Engineer: The target is a bacterial YbhB/YbcL family Raf kinase inhibitor-like protein, and the site spans helix, strand and loop residues.

Its sequence is: MEEASVPSIELASPAFAGGEPIPPRYAKGNENLSPPLEWGMPPARTESFALVCDDPDAPGGTWVHWVIYNIPPDVRSLPEGMPRDAELGDGTRQGKNSWGHLGYDGPSPPSGTHRYYFKLYAVDGMLDLEPGATKKELLEMVEGHLLGRGELMGTYRK

My starting nanobody is: QVQLQESGGGLVQAGGSLRLSCAASGRPLSNYGVGWFRQAPGKEREFVTAIRWDGGSTNYADSVKGRFTISRDNAKNTAYLQMNSLKPEDTAVYYCAGDIDPDELNPSSYDYWGQGTQVTVSS

Backbone model:
Amino acid sequence: MEEASVPSIELASPAFAGGEPIPPRYAKGNENLSPPLEWGMPPARTESFALVCDDPDAPGGTWVHWVIYNIPPDVRSLPEGMPRDAELGDGTRQGKNSWGHLGYDGPSPPSGTHRYYFKLYAVDGMLDLEPGATKKELLEMVEGHLLGRGELMGTYRK
Amino acid sequence: QVQLQESGGGLVQAGGSLRLSCAASGRPLSNYGVGWFRQAPGKEREFVTAIRWDGGSTNYADSVKGRFTISRDNAKNTAYLQMNSLKPEDTAVYYCAGDIDPDELNPSSYDYWGQGTQVTVSS
């Protein structure tokens, strides 16, 4: 039985418009804070959110900047400067980015302008996934449980 | 979970064209990045091309750039490989592959594979 495409969830940042440059305060060479994010109404059966930030333009392949999951279903935003803890007080968990660090590390393109995609996933349950998961491990757990997704792209040039 | 089935292979003269299809079932193809790989007898499987879930970005191996075009039609749950100006060295079994990471274009790791379709280019 083929599964239908999932609905889109609006994902936005008060700090930059989609397709526009990410402010330097969110870049790895500067303050290195996660940007503020907010999203729209999820599908009714949503029990958690996950979010990934990555750069497909990196010379060695997609470079993962942020893996965060088990965000509670009543949450509609993340503030600027999320802590790097493996697990937060509300049950939110963070995984490893491509540097091997927990939490967010911002853009640091070696040359040129790169695209940075923030991708939101609405999921039908809390994921049985320990803190410290990679993007691939997260996506393996999301497969078959996805209810909706959103995307925000920003650019950065060193 | 997602099942991939290639079709459209066959025998063609050098300089000719073929169009391969990769039909997905079980899950929406839009959840995956799609790649095409090929394997000639006695050789390792090699990357041919990849396309992002929305068709917004593509990647091509140098040996096929300018001759092959990847595309996808998510509404039909199908991806395509248009092969033009075929050469005998393009002879291989062609595999469609799906990557659970829908944005991945690099040839590193694909999760789901079709059974392959034979393309034979005669001189």
């Amino acid at each position: 039985m083929e599964e239908a495409s999932v609905p889109s969830i609006e994902l936005a940042s008060p700090a930059f418009a989609g397709g526009e440059p990410i402010p330097p305060r969110y870049a790895k060479g500067n303050e290195n804070l996660s940007p503020p994010l907010e999203w729209g109404m999820p599908p009714a059966r949503t029990e958690s959110f996950a979010l990934v930030c990555d750069d497909p333009d990196a010379p060695g392949g997609t470079w993962v900047h942020w893996v965060i999951y088990n965000i509670p279903p009543d949450v509609r935003s993340l503030p600027e400067g999320m802590p790097r803890d493996a697990e937060l007080g509300d049950g939110t968990r963070q995984g490893k980015n491509s540097w091997g660090h927990l939490g967010y590390d911002g853009p640091s393109p070696p040359s040129g302008t790169h695209r940075y995609y923030f991708k939101l996933y609405a999921v039908d349950g809390m994921l049985d996934l320990e803190p410290g998961a990679t993007k691939k491990e997260l996506l393996e757990m999301v497969e078959g449980h996805l209810l909706g997704r959103g995307e925000l792209m920003g650019t950065y040039r060193k | 979970q997602v099942q991939l089935q290639e079709s459209g292979g066959g025998l063609v003269q050098a300089g000719g064209s073929l169009r391969l299809s990769c039909a997905a079932s079980g899950r929406p193809l839009s959840n995956y990045g799609v790649g095409w790989f090929r394997q000639a007898p006695g050789k390792e499987r090699e990357f041919v091309t990849a396309i992002r879930w929305d068709g917004g970005s593509t990647n091509y191996a140098d040996s096929v750039k300018g001759r092959f075009t990847i595309s996808r039609d998510n509404a039909k749950n199908t991806a395509y490989l248009q092969m033009n100006s075929l050469k005998p060295e393009d002879t291989a079994v062609y595999y469609c592959a799906g990557d659970i990471d829908p944005d991945e274009l690099n040839p590193s790791s694909y999760d789901y594979w079709g059974q392959g379709t034979q393309v034979t280019v005669s001189s």

Analyst: The site mixes charges, including target K119, K135, E143 and R149, with nonpolar side chains such as L139. Numbering runs sequentially along each chain, with no antibody scheme. All structures and outcomes here are computed rather than measured.

Engineer: So if I introduce I100→P in the binder, does predicted binding go down?

Analyst: Yes, it is predicted to drop. I100, in the CDR3 loop, rests against target K136, L139, E140 and E143. With proline, the binder has no reliable placement. Proline restricts the backbone, removes its amide hydrogen and offers less nonpolar reach, any of which could spoil the fit.

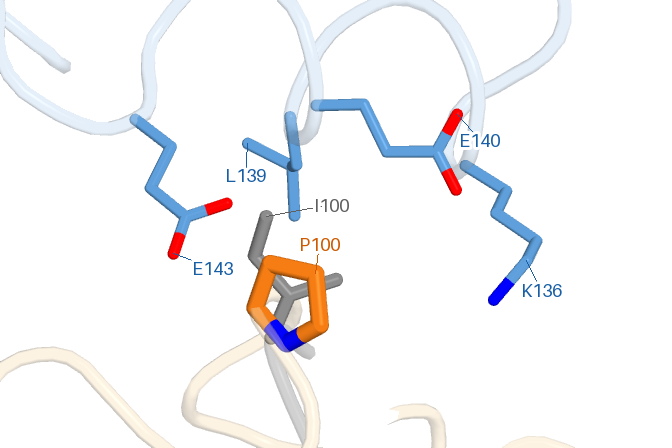
I100→P is shown with the old side chain in gray, the new one in orange, and target K136, L139, E140 and E143 in blue. The close-ups each come from a single predicted structure, whose polar contacts are dashed; the text counts only contacts that most of the models share.

Engineer: True or false: with D101→Y, the binder is no longer expected to bind as well as the running best.

Analyst: True, it is expected to bind less well. D101 in CDR3 forms a salt bridge with target K135 and touches L139, although the target's like-charged D54 is close. The tyrosine variant's pose is uncertain. Losing the charge and adding a bulky ring are both plausible causes.

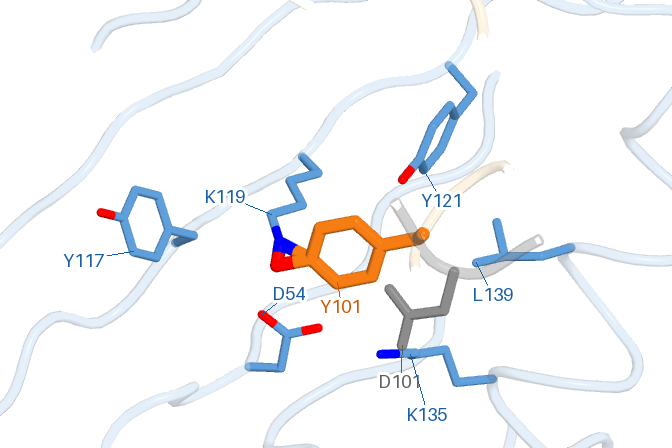
D101→Y is shown with target D54, K119, K135 and L139.

Engineer: Is S109→D expected to increase affinity for the target?

Analyst: No; no change is expected. Serine and aspartate at this CDR3 position both merely graze target K136, so the added charge gains no salt bridge. Binder S30 loses its backbone hydrogen bond to target R149 without evident cost. The starting design remains the running best.

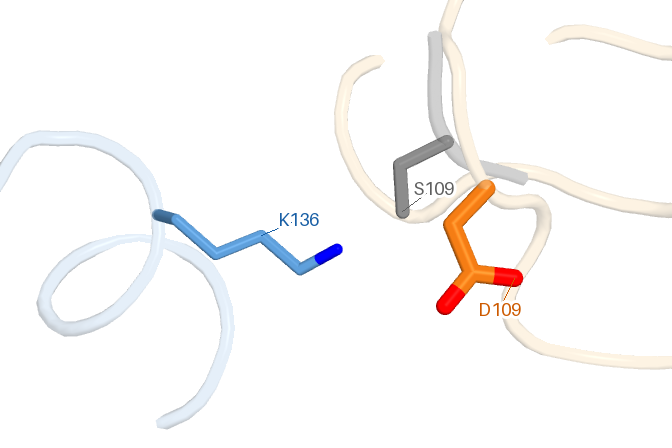
S109→D is shown with target K136.

Engineer: Would ordering I100→N give me a better binder than I have now?

Analyst: No, a worse one is predicted. Isoleucine's packing around target L139 gives way to an unresolved pose. Asparagine is similar in size but polar, so this round and the proline round together suggest that the position needs isoleucine's nonpolar shape.

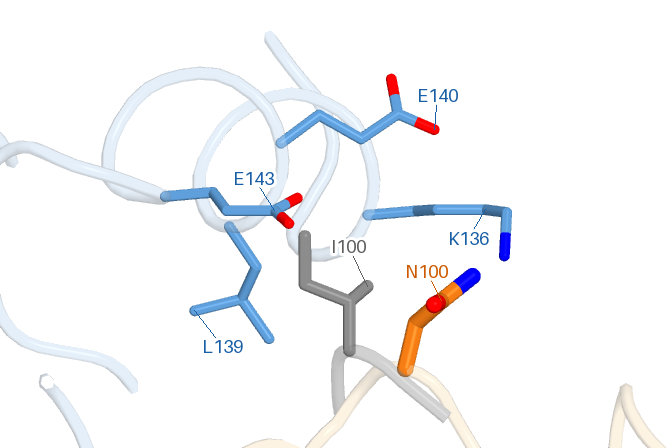
I100→N is shown with target K136, L139, E140 and E143.

Engineer: Suppose G26→N were present. Would this become a poorer binder?

Analyst: No, it is predicted to be about as good as before. G26 in CDR1 only brushes target M1, E2 and E3. The variant cannot be placed with confidence, so contacts don't explain the tie, and glycine stays.

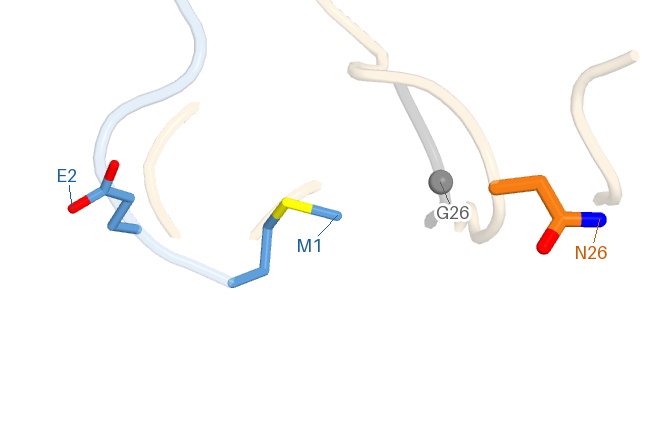
G26→N is shown with target M1 and E2.

Engineer: Say whether G26→F raises predicted binding.

Analyst: It doesn't; predicted binding is flat. Where glycine skims the target's N-terminus, phenylalanine finds no lasting contact. A large nonpolar ring presumably adds little without a surface to settle on, and it is not carried forward.

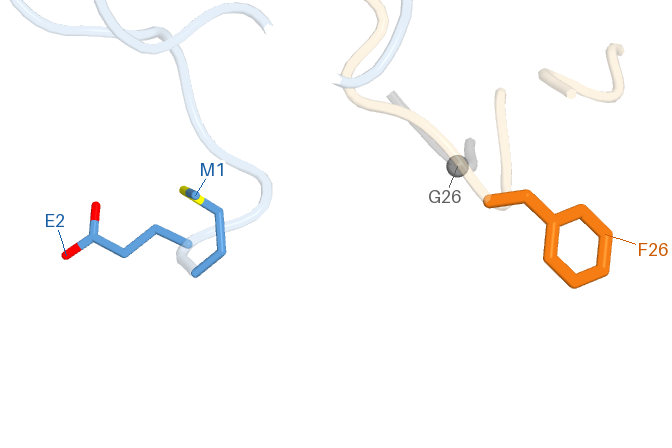
G26→F is shown with target M1 and E2.

Engineer: If I introduce Y32→H + D99→R, does binding go down?

Analyst: Yes, computed binding drops. Y32 in CDR1 lies against target E143 and hydrogen-bonds to it, while D99 in CDR3 forms a salt bridge with target K136. The variant has no dependable pose. Histidine may be too short to keep the bond, and arginine may repel the lysine, but this round cannot separate their effects.

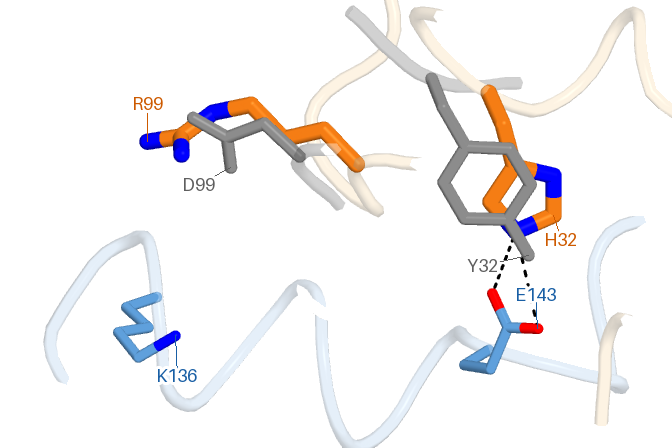
Y32→H + D99→R is shown with target K136 and E143.

Engineer: True or false: with G33→A, the binder no longer binds as well as the running best.

Analyst: False; it is predicted to bind better now, and becomes the running best. Neither residue at this CDR1 position keeps a contact with the target, so contacts don't explain the gain. Alanine allows fewer backbone conformations than glycine and might steady the loop.

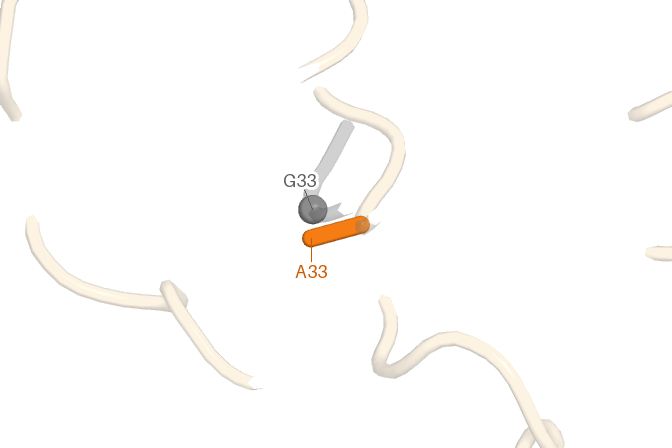
G33→A is shown with no target residue close enough to be drawn.

Engineer: Is R27→N expected to increase affinity?

Analyst: No; it is expected to stay about the same, so arginine remains. In the running best, R27 of CDR1 only lightly touches target E2, E143 and G144, and asparagine just grazes E143. There seems little to lose here, and even the loss of binder E104's hydrogen bond to target T62 carries no apparent penalty.

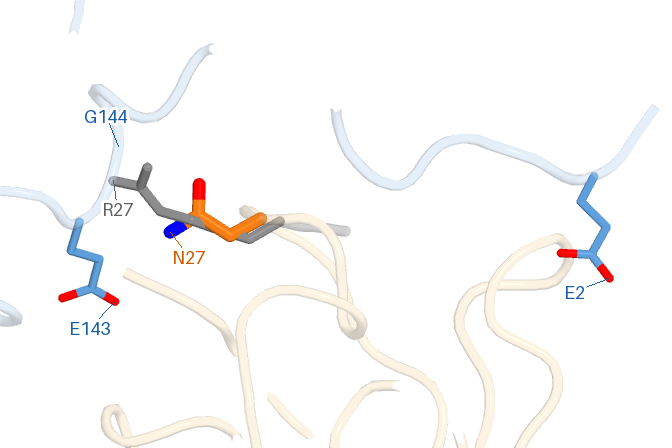
R27→N is shown with target E2, E143 and G144.

Engineer: Would ordering S30→W give me a better binder?

Analyst: Yes, a far better one is predicted. S30 in CDR1 touches target S5 and makes a backbone hydrogen bond with R149. Tryptophan instead lies across target A4, S5 and V6 and hydrogen-bonds to the backbone of E3. Binder N74 also gains contact with target A4, while binder Y112 stops packing against target E143. The broad indole ring probably covers surface that serine cannot reach. W30 joins A33 in the running best.

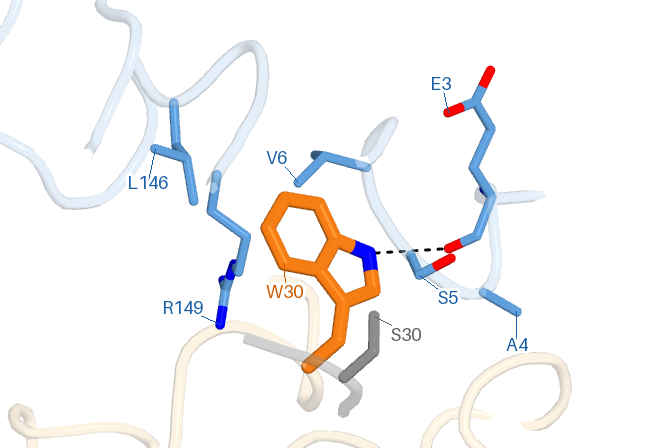
S30→W is shown with target E3, A4, S5, V6, L146 and R149.

Engineer: Suppose W53→Y were present. Would the binder be poorer?

Analyst: Yes, it is modelled as poorer. W53 in CDR2 leans on target S5 and R149, whereas tyrosine keeps only R149. The smaller ring apparently cannot span the same surface, and tryptophan stays.

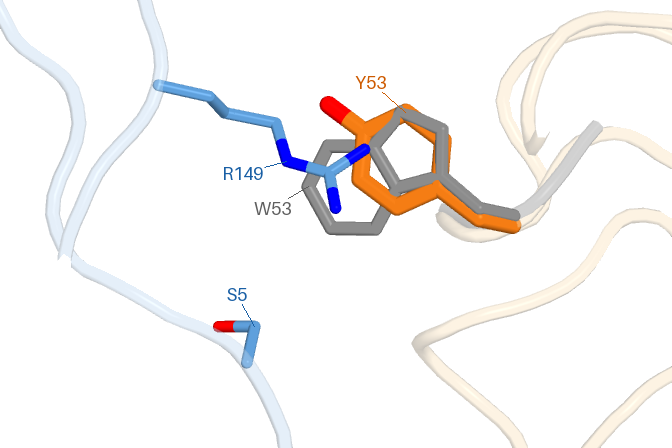
W53→Y is shown with target S5 and R149.

Engineer: Say whether W30→F + D101→R raises binding.

Analyst: It doesn't; it lowers predicted binding sharply. Binder W30 covers the target's N-terminal stretch, and binder D101 by now forms salt bridges with target K119 and K135. No trustworthy pose emerges for the variant. Phenylalanine lacks the indole's hydrogen-bond donor, and arginine would bring positive charge toward those lysines, though neither substitution can be blamed alone.

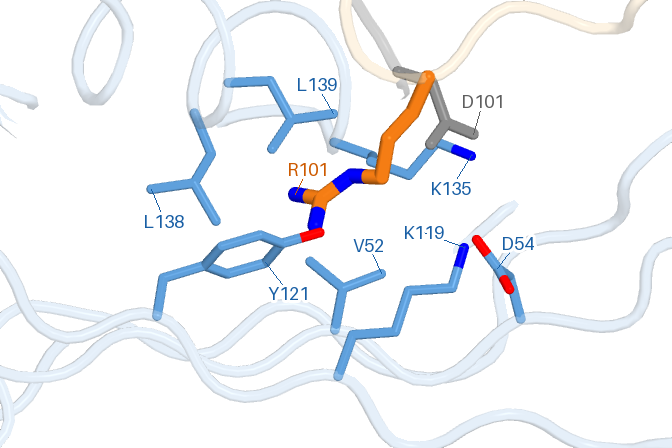
D101→R is shown with the variant laid onto the earlier design's pose, among target D54, K119, Y121, K135 and L139.

Engineer: So if I introduce D101→F, does binding go down?

Analyst: Yes, a large drop is predicted. Phenylalanine cannot replace aspartate's salt bridges to target K119 and K135, and the binder's placement becomes uncertain. Tyrosine, arginine and phenylalanine are all larger and lack the negative charge, so size, charge or both may matter.

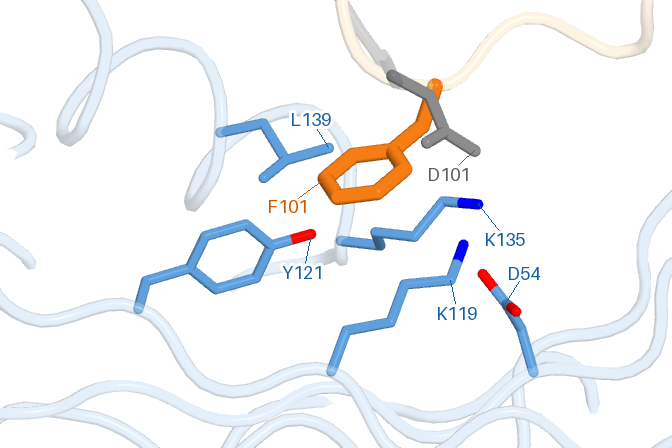
D101→F is shown with the variant laid onto the earlier design's pose, among target D54, K119, Y121, K135 and L139.

Engineer: True or false: with N31→I + Y112→K, the binder no longer binds as well as the running best.

Analyst: False; better binding is predicted, and both are carried forward. N31 in CDR1 hardly reaches target E143 and G144, whereas isoleucine sits against L146 and makes a backbone hydrogen bond with R149. In CDR3, lysine replaces Y112's hydrogen bond to target E143 with a salt bridge.

The pose also shifts. Binder W30 gains target L146 but loses its bond to E3, binder W53 trades target S5 for V6, and binder I100 leaves target E140 and gains a backbone hydrogen bond with R149. Nonpolar packing and charge pairing may both help, but neither substitution is isolated.

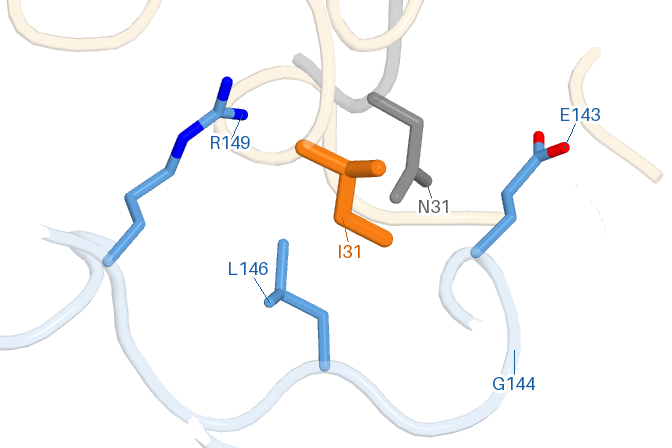
N31→I is shown with target E143, G144, L146 and R149.

Engineer: Is N106→E + S109→D expected to increase affinity?

Analyst: No; a decrease is expected, so neither is kept. These CDR3 positions have no persistent target contact before or after, leaving the result unexplained by contacts. Extra negative charge might disturb an already acidic loop.

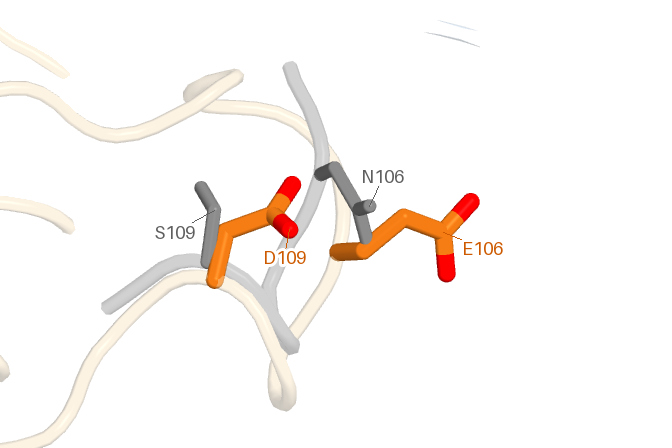
N106→E + S109→D is shown with no target residue close enough to be drawn.

Engineer: Which design is best overall?

Analyst: The one carrying S30→W + N31→I + G33→A + Y112→K. It is predicted to be far better than the start, and its interface is modelled with confidence.

Its sequence is: QVQLQESGGGLVQAGGSLRLSCAASGRPLWIYAVGWFRQAPGKEREFVTAIRWDGGSTNYADSVKGRFTISRDNAKNTAYLQMNSLKPEDTAVYYCAGDIDPDELNPSSYDKWGQGTQVTVSS

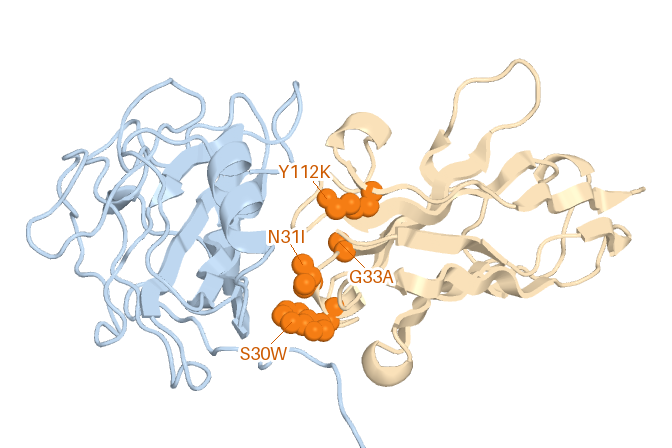
The whole final complex is shown with the target in pale blue, the binder in pale orange, and side chains that differ from the start as orange spheres.

Engineer: What does this target want from a binder?

Analyst: The predictions favor large nonpolar side chains over target V6 and L146, supplied by binder W30, I31 and W53, with binder I100 against target L139. Target R149 supports binder W53 and makes backbone hydrogen bonds with binder I31 and I100. Alanine is favored over glycine at binder position 33, apparently indirectly.

Around that packing, they favor matched charges. Binder D101 pairs with target K119 and K135, and binder R52 with target E151. Target E143 takes salt bridges from binder R27 and K112 and a hydrogen bond from binder Y32. The support varies: R52 is never substituted, R27 is replaceable in an earlier design, and I31 and K112 are assessed only together.

The predictions argue against proline or asparagine at binder position 100, bulky replacements for D101 and tyrosine at 53, as well as the pairs Y32→H + D99→R and N106→E + S109→D. The single substitutions at binder positions 26 and 109, which scarcely meet the target, bring no predicted gain.